User: Which surface of the YCII-related domain-containing protein does this 79-residue minibinder cover?

Target: MLYASFARVRPDKVDKLQAWLAELMRRRAEVLESFRQEGTREEQAYLLPDGQGFVLVHITDADDSDQANAAYETSSLPIDIEHHAMLEECLAERLPLRPSYRCTAAGD

Starting binder: NLDLEDMLNGTYELTLEVLLAMLEAALERGGMTPEERQIIEDAAAEVRQDIANGETDIPFSFQELAENFAIPIKAPESQ

Folding the sequences together gives this model.
């Protein structure tokens, strides 16, 4: 089954992220080991323009996206650790939905 | 329908609506040849028609998805 994930790229990190995607292509054997842990058959990554910026899109072919993501999140493979660090540096954080207004009587 | 902004930081099954949102975002970019733009416009029209017909199957292979989104990026080593 195909799954898509989306994350906005920090404007000043686009080139660095592109270089990392190229590095993943070069380190194919390590990527395939990560896929084995995830149950992933194939993955493609794109920088999709949106206004003046980019969205990183992953399209992944896997049986269970939640299982694949959980395996990636807990992986100790060097390539996955590097991938986590790269995404943390290059992707913009979107905060969870928060109340537009919150007030307590105890003080702010 | 679907807004790419609403899909950020999530993972979704690739549906026709998700695919259409991606194609429309690509069309906003510019910087593609007229031929490349026409391919994406035709794909978006096909997906819109499929949605209108109540279809659920993605009309593109994994290779065709790559070709539709292979938009040139300034770092040539990543392409």
């Amino acid at each position: 089954m195909l799954y898509a994930s989306f994350a906005r790229v920090r404007p000043d990190k686009v080139d660095k992220l592109q270089a990392w995607l190229a590095e993943l292509m070069r380190r194919r054997a390590e990527v395939l080991e990560s896929f084995r842990q995830e149950g992933t058959r194939e993955e493609q990554a794109y920088l999709l323009p949106d206004g003046q910026g980019f969205v990183l899109v992953h399209i992944t072919d896997a049986d269970d996206s939640d299982q694949a993501n959980a395996a990636y999140e807990t992986s100790s493979l060097p390539i996955d650790i590097e991938h986590h660090a790269m995404l943390e540096e290059c992707l913009a954080e979107r905060l969870p939905l928060r109340p537009s207004y919150r007030c307590t009587a105890a003080g702010d | 329908n679907l807004d790419l902004e609403d899909m950020l930081n999530g993972t979704y099954e690739l549906t026709l609506e998700v695919l259409l949102a991606m194609l429309e975002a690509a069309l906003e970019r510019g910087g593609m040849t007229p031929e490349e733009r026409q391919i994406i416009e035709d794909a978006a029209a096909e997906v819109r028609q499929d949605i209108a017909n109540g279809e659920t199957d993605i009309p593109f292979s994994f290779q065709e998805l790559a070709e539709n989104f292979a938009i040139p990026i300034k770092a040539p080593e990543s392409q």

Model: Mostly the target's β-sheet. Binder residues 9 to 14 form backbone hydrogen bonds with target L2, A4 and F6, while binder helices cover target F6, Y46, L48, V55 and I59. All structures and outcomes here are computed predictions about the interface, not measurements.

User: Up, down or flat: predicted binding after N9→D, T11→W and E13→W? Binder N9 hydrogen-bonds to target F6 and touches R94; the other two touch target S5 and M1, respectively.

Model: Predicted binding is down, and the mutant has no reliable placement. Two bulky tryptophans may disturb strand pairing, but the three edits cannot be separated. The start remains the parent sequence.

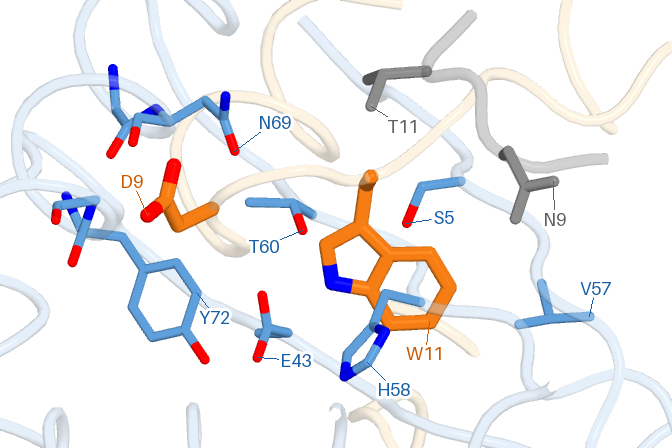
T11→W and N9→D on the earlier pose, with old side chains gray, new ones orange and target residues, including S5, H58 and Y72, blue. Here and below, any dashes link polar atoms that lie close in one sampled model; a bond that most other predictions lack is treated as absent in the text.

User: Is L65→Q expected to keep, gain or lose binding? This helical leucine grazes target L2 and Y46.

Model: It is likely to lose binding, and its position on the target is uncertain. Polar glutamine may suit this largely nonpolar neighborhood poorly.

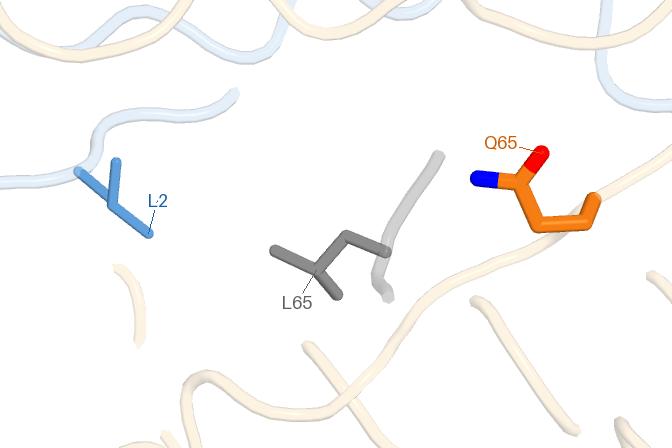
L65→Q overlaid on the earlier pose, beside target L2.

User: What does M7→R do to the strength of the complex? The methionine, in the binder's first helix, rests against target F6.

Model: It is predicted to weaken it. No dependable pose emerges, perhaps because charged arginine makes a poor cover for that hydrophobic patch.

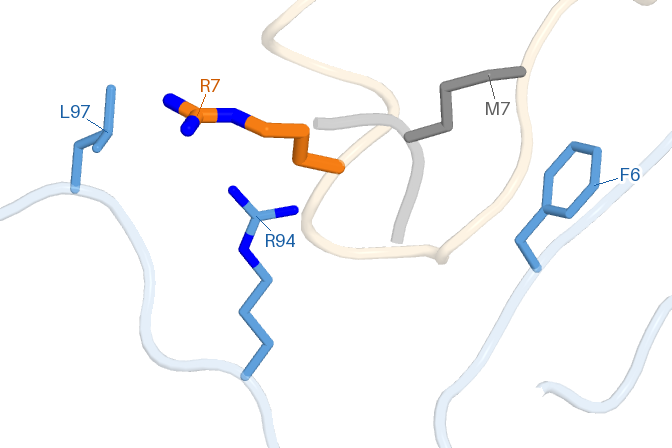
M7→R on the earlier pose, with target F6, R94 and L97.

User: Does S78→A improve affinity? This serine in the binder's tail has no lasting target contact.

Model: Yes, predicted affinity improves, and the edit enters the parent sequence. Alanine makes no lasting contact either. The pose shifts and binder M22 loses target V57, which does not explain the gain.

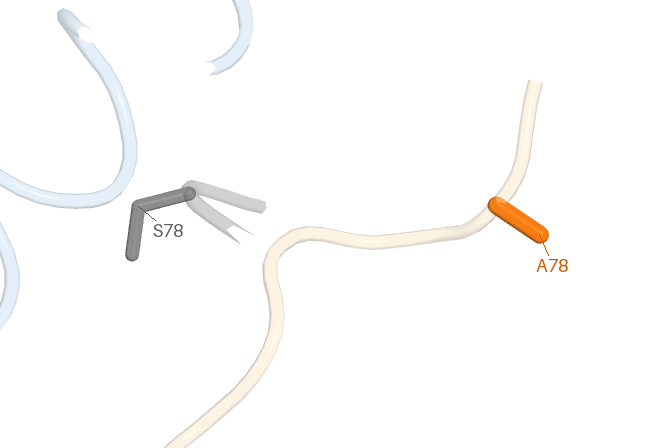
S78→A, with the old binder on the new pose and no target residue close enough to draw.

User: Is binding up, down or flat after L4→V? The leucine, in the first helix, leans on target F6.

Model: Sharply down in the prediction, with no trustworthy pose. Valine is shorter and less favorable in helices, so both reach and helix stability may suffer.

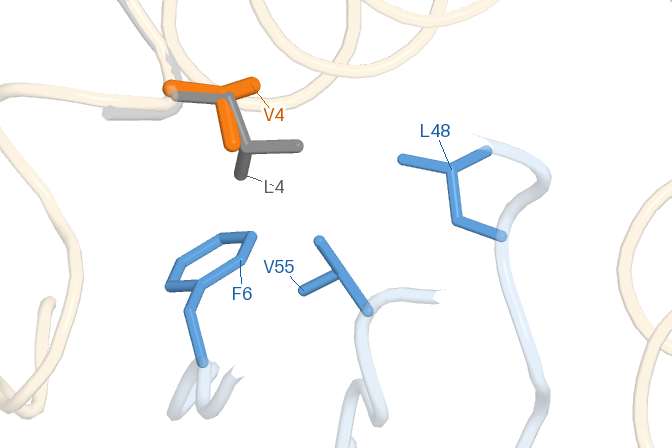
L4→V with target F6, L48 and V55.

User: Should G10→A, Y12→F and P72→E together keep, gain or lose binding? Binder G10 pairs with the target backbone at F6, binder Y12 pairs at A4 and touches F6, and binder P72 brushes target P49.

Model: They are likely to lose much of it, and the binder cannot be placed reliably. The paired segment may need glycine's backbone freedom or tyrosine's hydroxyl, though no single edit can be blamed.

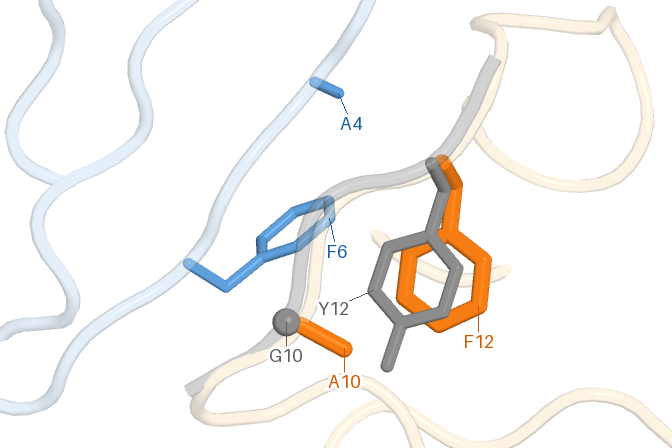
Y12→F and G10→A with target A4 and F6.

User: How does F62→M affect the complex's strength? This fourth-helix phenylalanine contacts target L2, E42, E43, Q44 and I59, with a backbone hydrogen bond to Q44.

Model: It strengthens the modelled complex greatly and joins the parent sequence. Methionine keeps all those contacts except E43. As the pose shifts, binder L4 and M22 gain target L48, and binder L8 gains target R8; binder R29 and A66 lose their packing against target D50 and Y46. A flexible side chain may settle into this site better than a rigid ring.

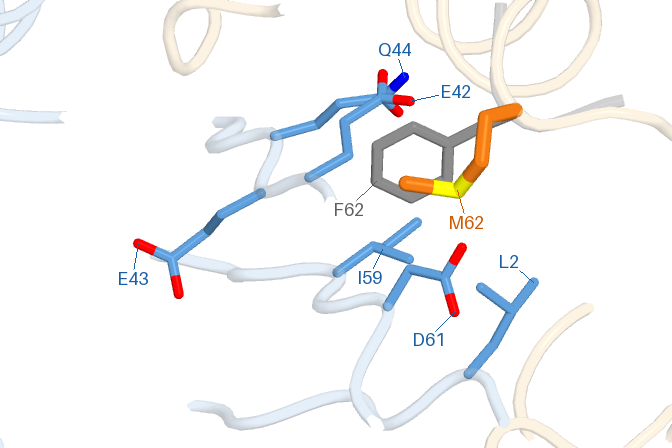
F62→M among target L2, E42, E43, Q44, I59 and D61.

User: Up, down or flat for T11→Y? The threonine, in the binder's strand, lies against target S5.

Model: Predicted binding is far down, with no clear pose. The earlier tryptophan mutant also lost ground, suggesting that large rings fit poorly here. Threonine's preference for strands may matter too.

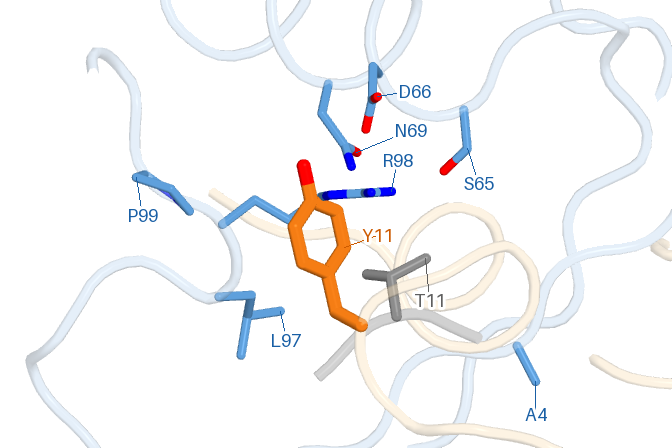
T11→Y on the earlier pose, with target residues including A4, N69 and L97.

User: Is a mutant with L14→F, L65→M and A75→S expected to keep, gain or lose binding? Binder L14 touches target L2 and pairs with its backbone. Binder L65 skims target L2, Q44, Y46 and I59, and binder A75 skims target E43 and Q44.

Model: A large loss is expected, and the new contacts are uncertain. Phenylalanine might crowd the end of the paired strand, but either other edit could contribute.

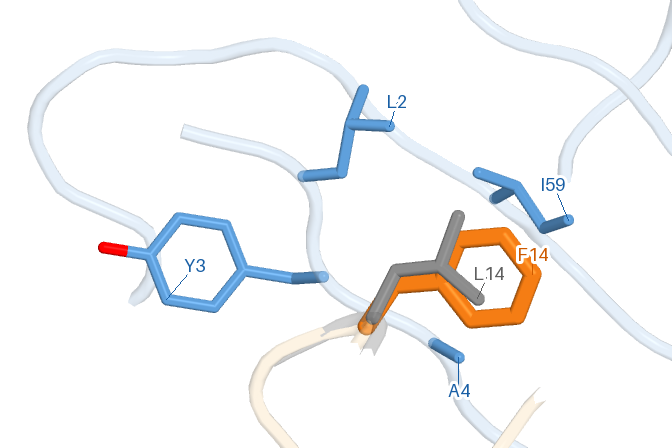
L14→F with target L2, Y3, A4 and I59.

User: What does A66→L do to the complex? This fourth-helix alanine only just reaches target Q44 and Y46.

Model: It is predicted to weaken it greatly. Leucine does press against target Y46, binder A26 gains target L48, and binder E5 forms a salt bridge with target R8. However, binder L4, L8 and M22 lose target L48, R8 and I59, respectively, and binder R29 nears the like-charged target R8. The added bulk may unsettle the surrounding fit.

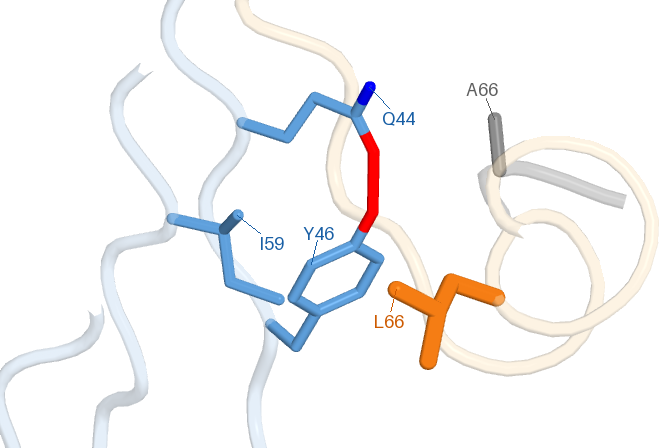
A66→L with target Q44, Y46 and I59.

User: Does F60→Y raise affinity? This loop residue has no consistent target contact.

Model: No, computed affinity drops. Tyrosine grazes target L2 in a shifted pose, where binder M62 gains target E43 and binder L8 loses target R8. These changes offer no clear cause.

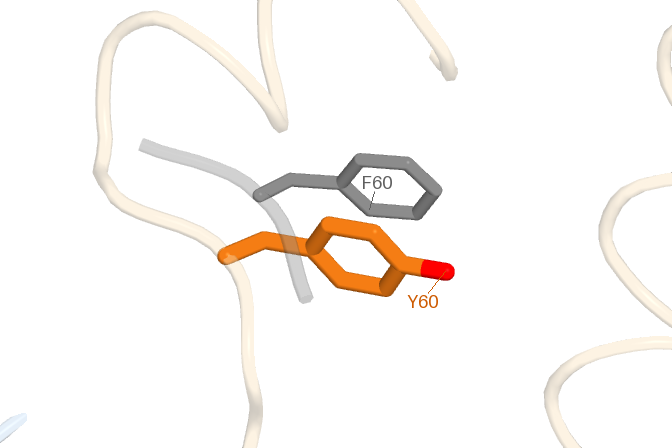
F60→Y, with no target residue near enough to show.

User: Up, down or flat after N1→S, L2→I and P72→I? The first two sit at the binder's N-terminus and the proline in its fourth helix; none now contacts the target steadily.

Model: Predicted binding is up, so all three enter the parent sequence. They still make no steady contact, but the pose moves. Binder E13 gains target Y3, and binder L14 gains target Y3 and A4. Binder L4 leaves target F6 and L48, while binder E5 moves away from the like-charged target D50. Replacing proline may relax the helix, though its share is not isolated.

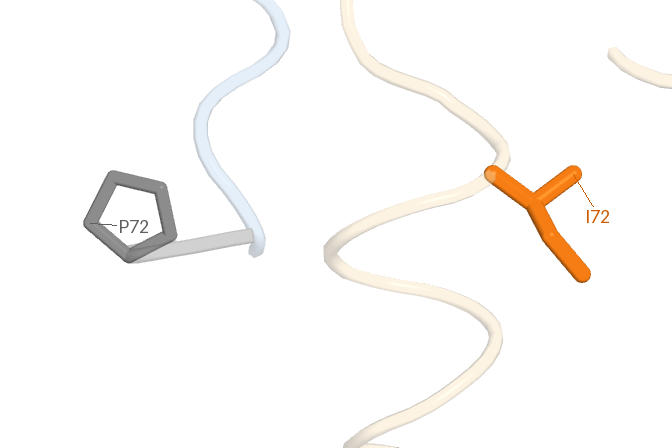
P72→I, with the old binder on the new pose and no target residue within drawing range.

User: Would N9→E, V18→W and A70→V keep, gain or lose binding? Binder N9 now just brushes target F6, binder V18 has no stable contact, and binder A70 sits against target L48.

Model: A heavy loss is likely. Glutamate forms a salt bridge with target R94 and tryptophan reaches target F6, but the pose shifts, binder M7 loses F6, and valine merely grazes target M25. The new contacts may not repay the lost packing; which edit is responsible is unclear.

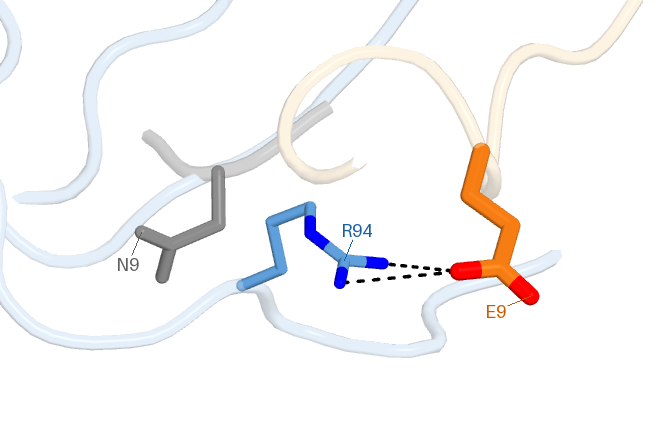
N9→E beside target R94, with the old binder on the new pose.

User: What does E77→S do to the complex's strength? This tail glutamate has no regular partner on the target.

Model: Nothing notable is predicted, and the parent sequence stays. Serine finds no partner either, and binder I73 loses target D50 at little apparent cost.

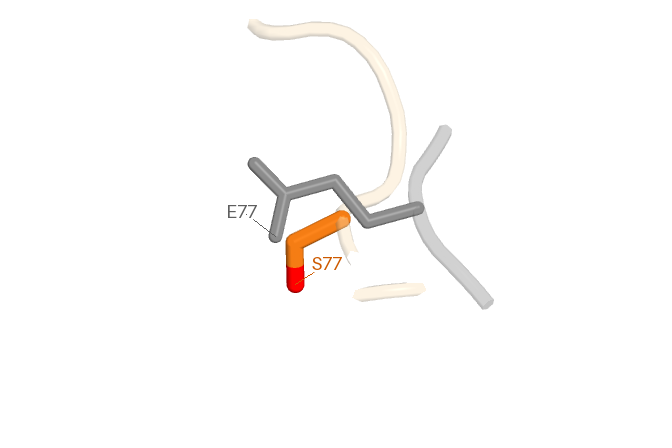
E77→S, with no target residue close enough to appear.

User: Does N9→D alone improve affinity? The asparagine ends the first helix, lightly touching target F6.

Model: No, predicted affinity is steady, and the edit is not kept. Aspartate rests against target R94. This points toward the tryptophans as the first mutant's problem, although the parent sequence has since changed.

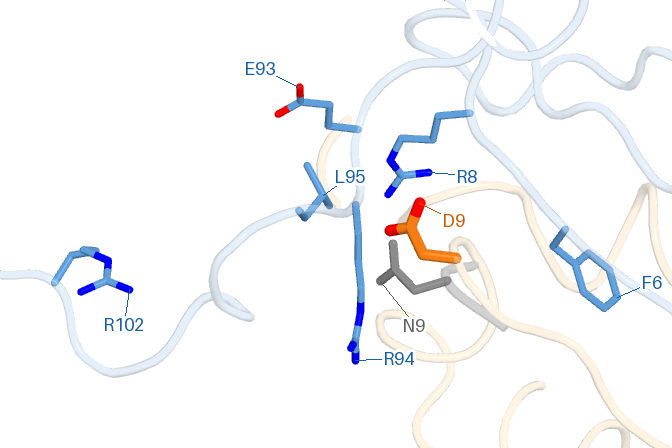
N9→D with target residues including F6, R8 and R94.

User: Up, down or flat after M62→A? The methionine now contacts target E42, Q44, I59, T60 and D61.

Model: Modelled binding is down. Alanine retains only target I59, probably because it is too short to span the site.

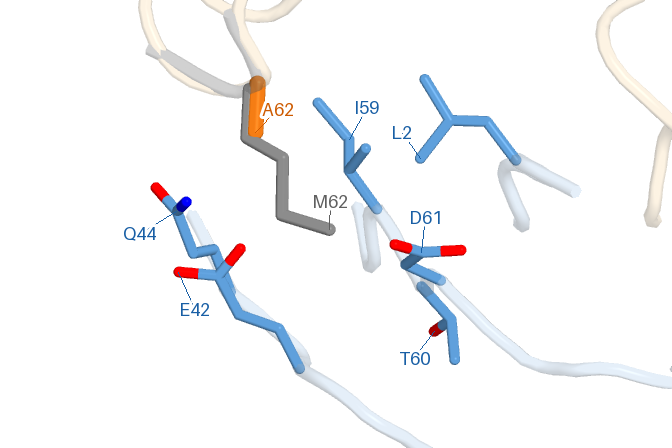
M62→A with target L2, E42, Q44, I59, T60 and D61.

User: Which design comes out best overall?

Model: The one carrying N1→S, L2→I, F62→M, P72→I and S78→A. It is predicted to bind far better than the start, with a confidently modelled interface.

Its sequence: SIDLEDMLNGTYELTLEVLLAMLEAALERGGMTPEERQIIEDAAAEVRQDIANGETDIPFSMQELAENFAIIIKAPEAQ

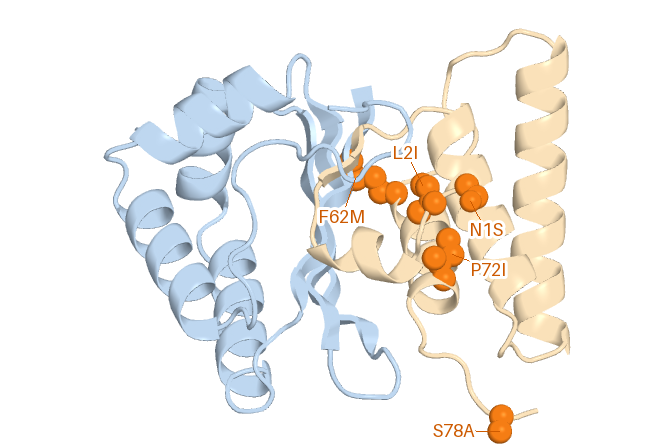
The whole final complex, with the target pale blue, the binder pale orange and side chains that differ from the start as orange spheres.

User: What does this target want from a binder?

Model: The predictions favor a paired strand beside a nonpolar cover for the sheet. Binder G10, Y12 and L14 hydrogen-bond to the backbone of target F6, A4 and L2, with compact threonine preferred at binder position 11. Binder M7, L8, F69 and I73 gather around target F6, and binder L65 meets target I59. Small A66 and A70 on the binder fit against target Y46 and L48. At binder position 62, long, flexible methionine fares better than phenylalanine or alanine.

They argue against large rings at binder position 11, extra bulk at 66, arginine at 7, glutamine at 65, valine at 4 and tyrosine at 60. An added contact or salt bridge need not help when existing packing is lost, while edits outside the interface can improve the predicted fit.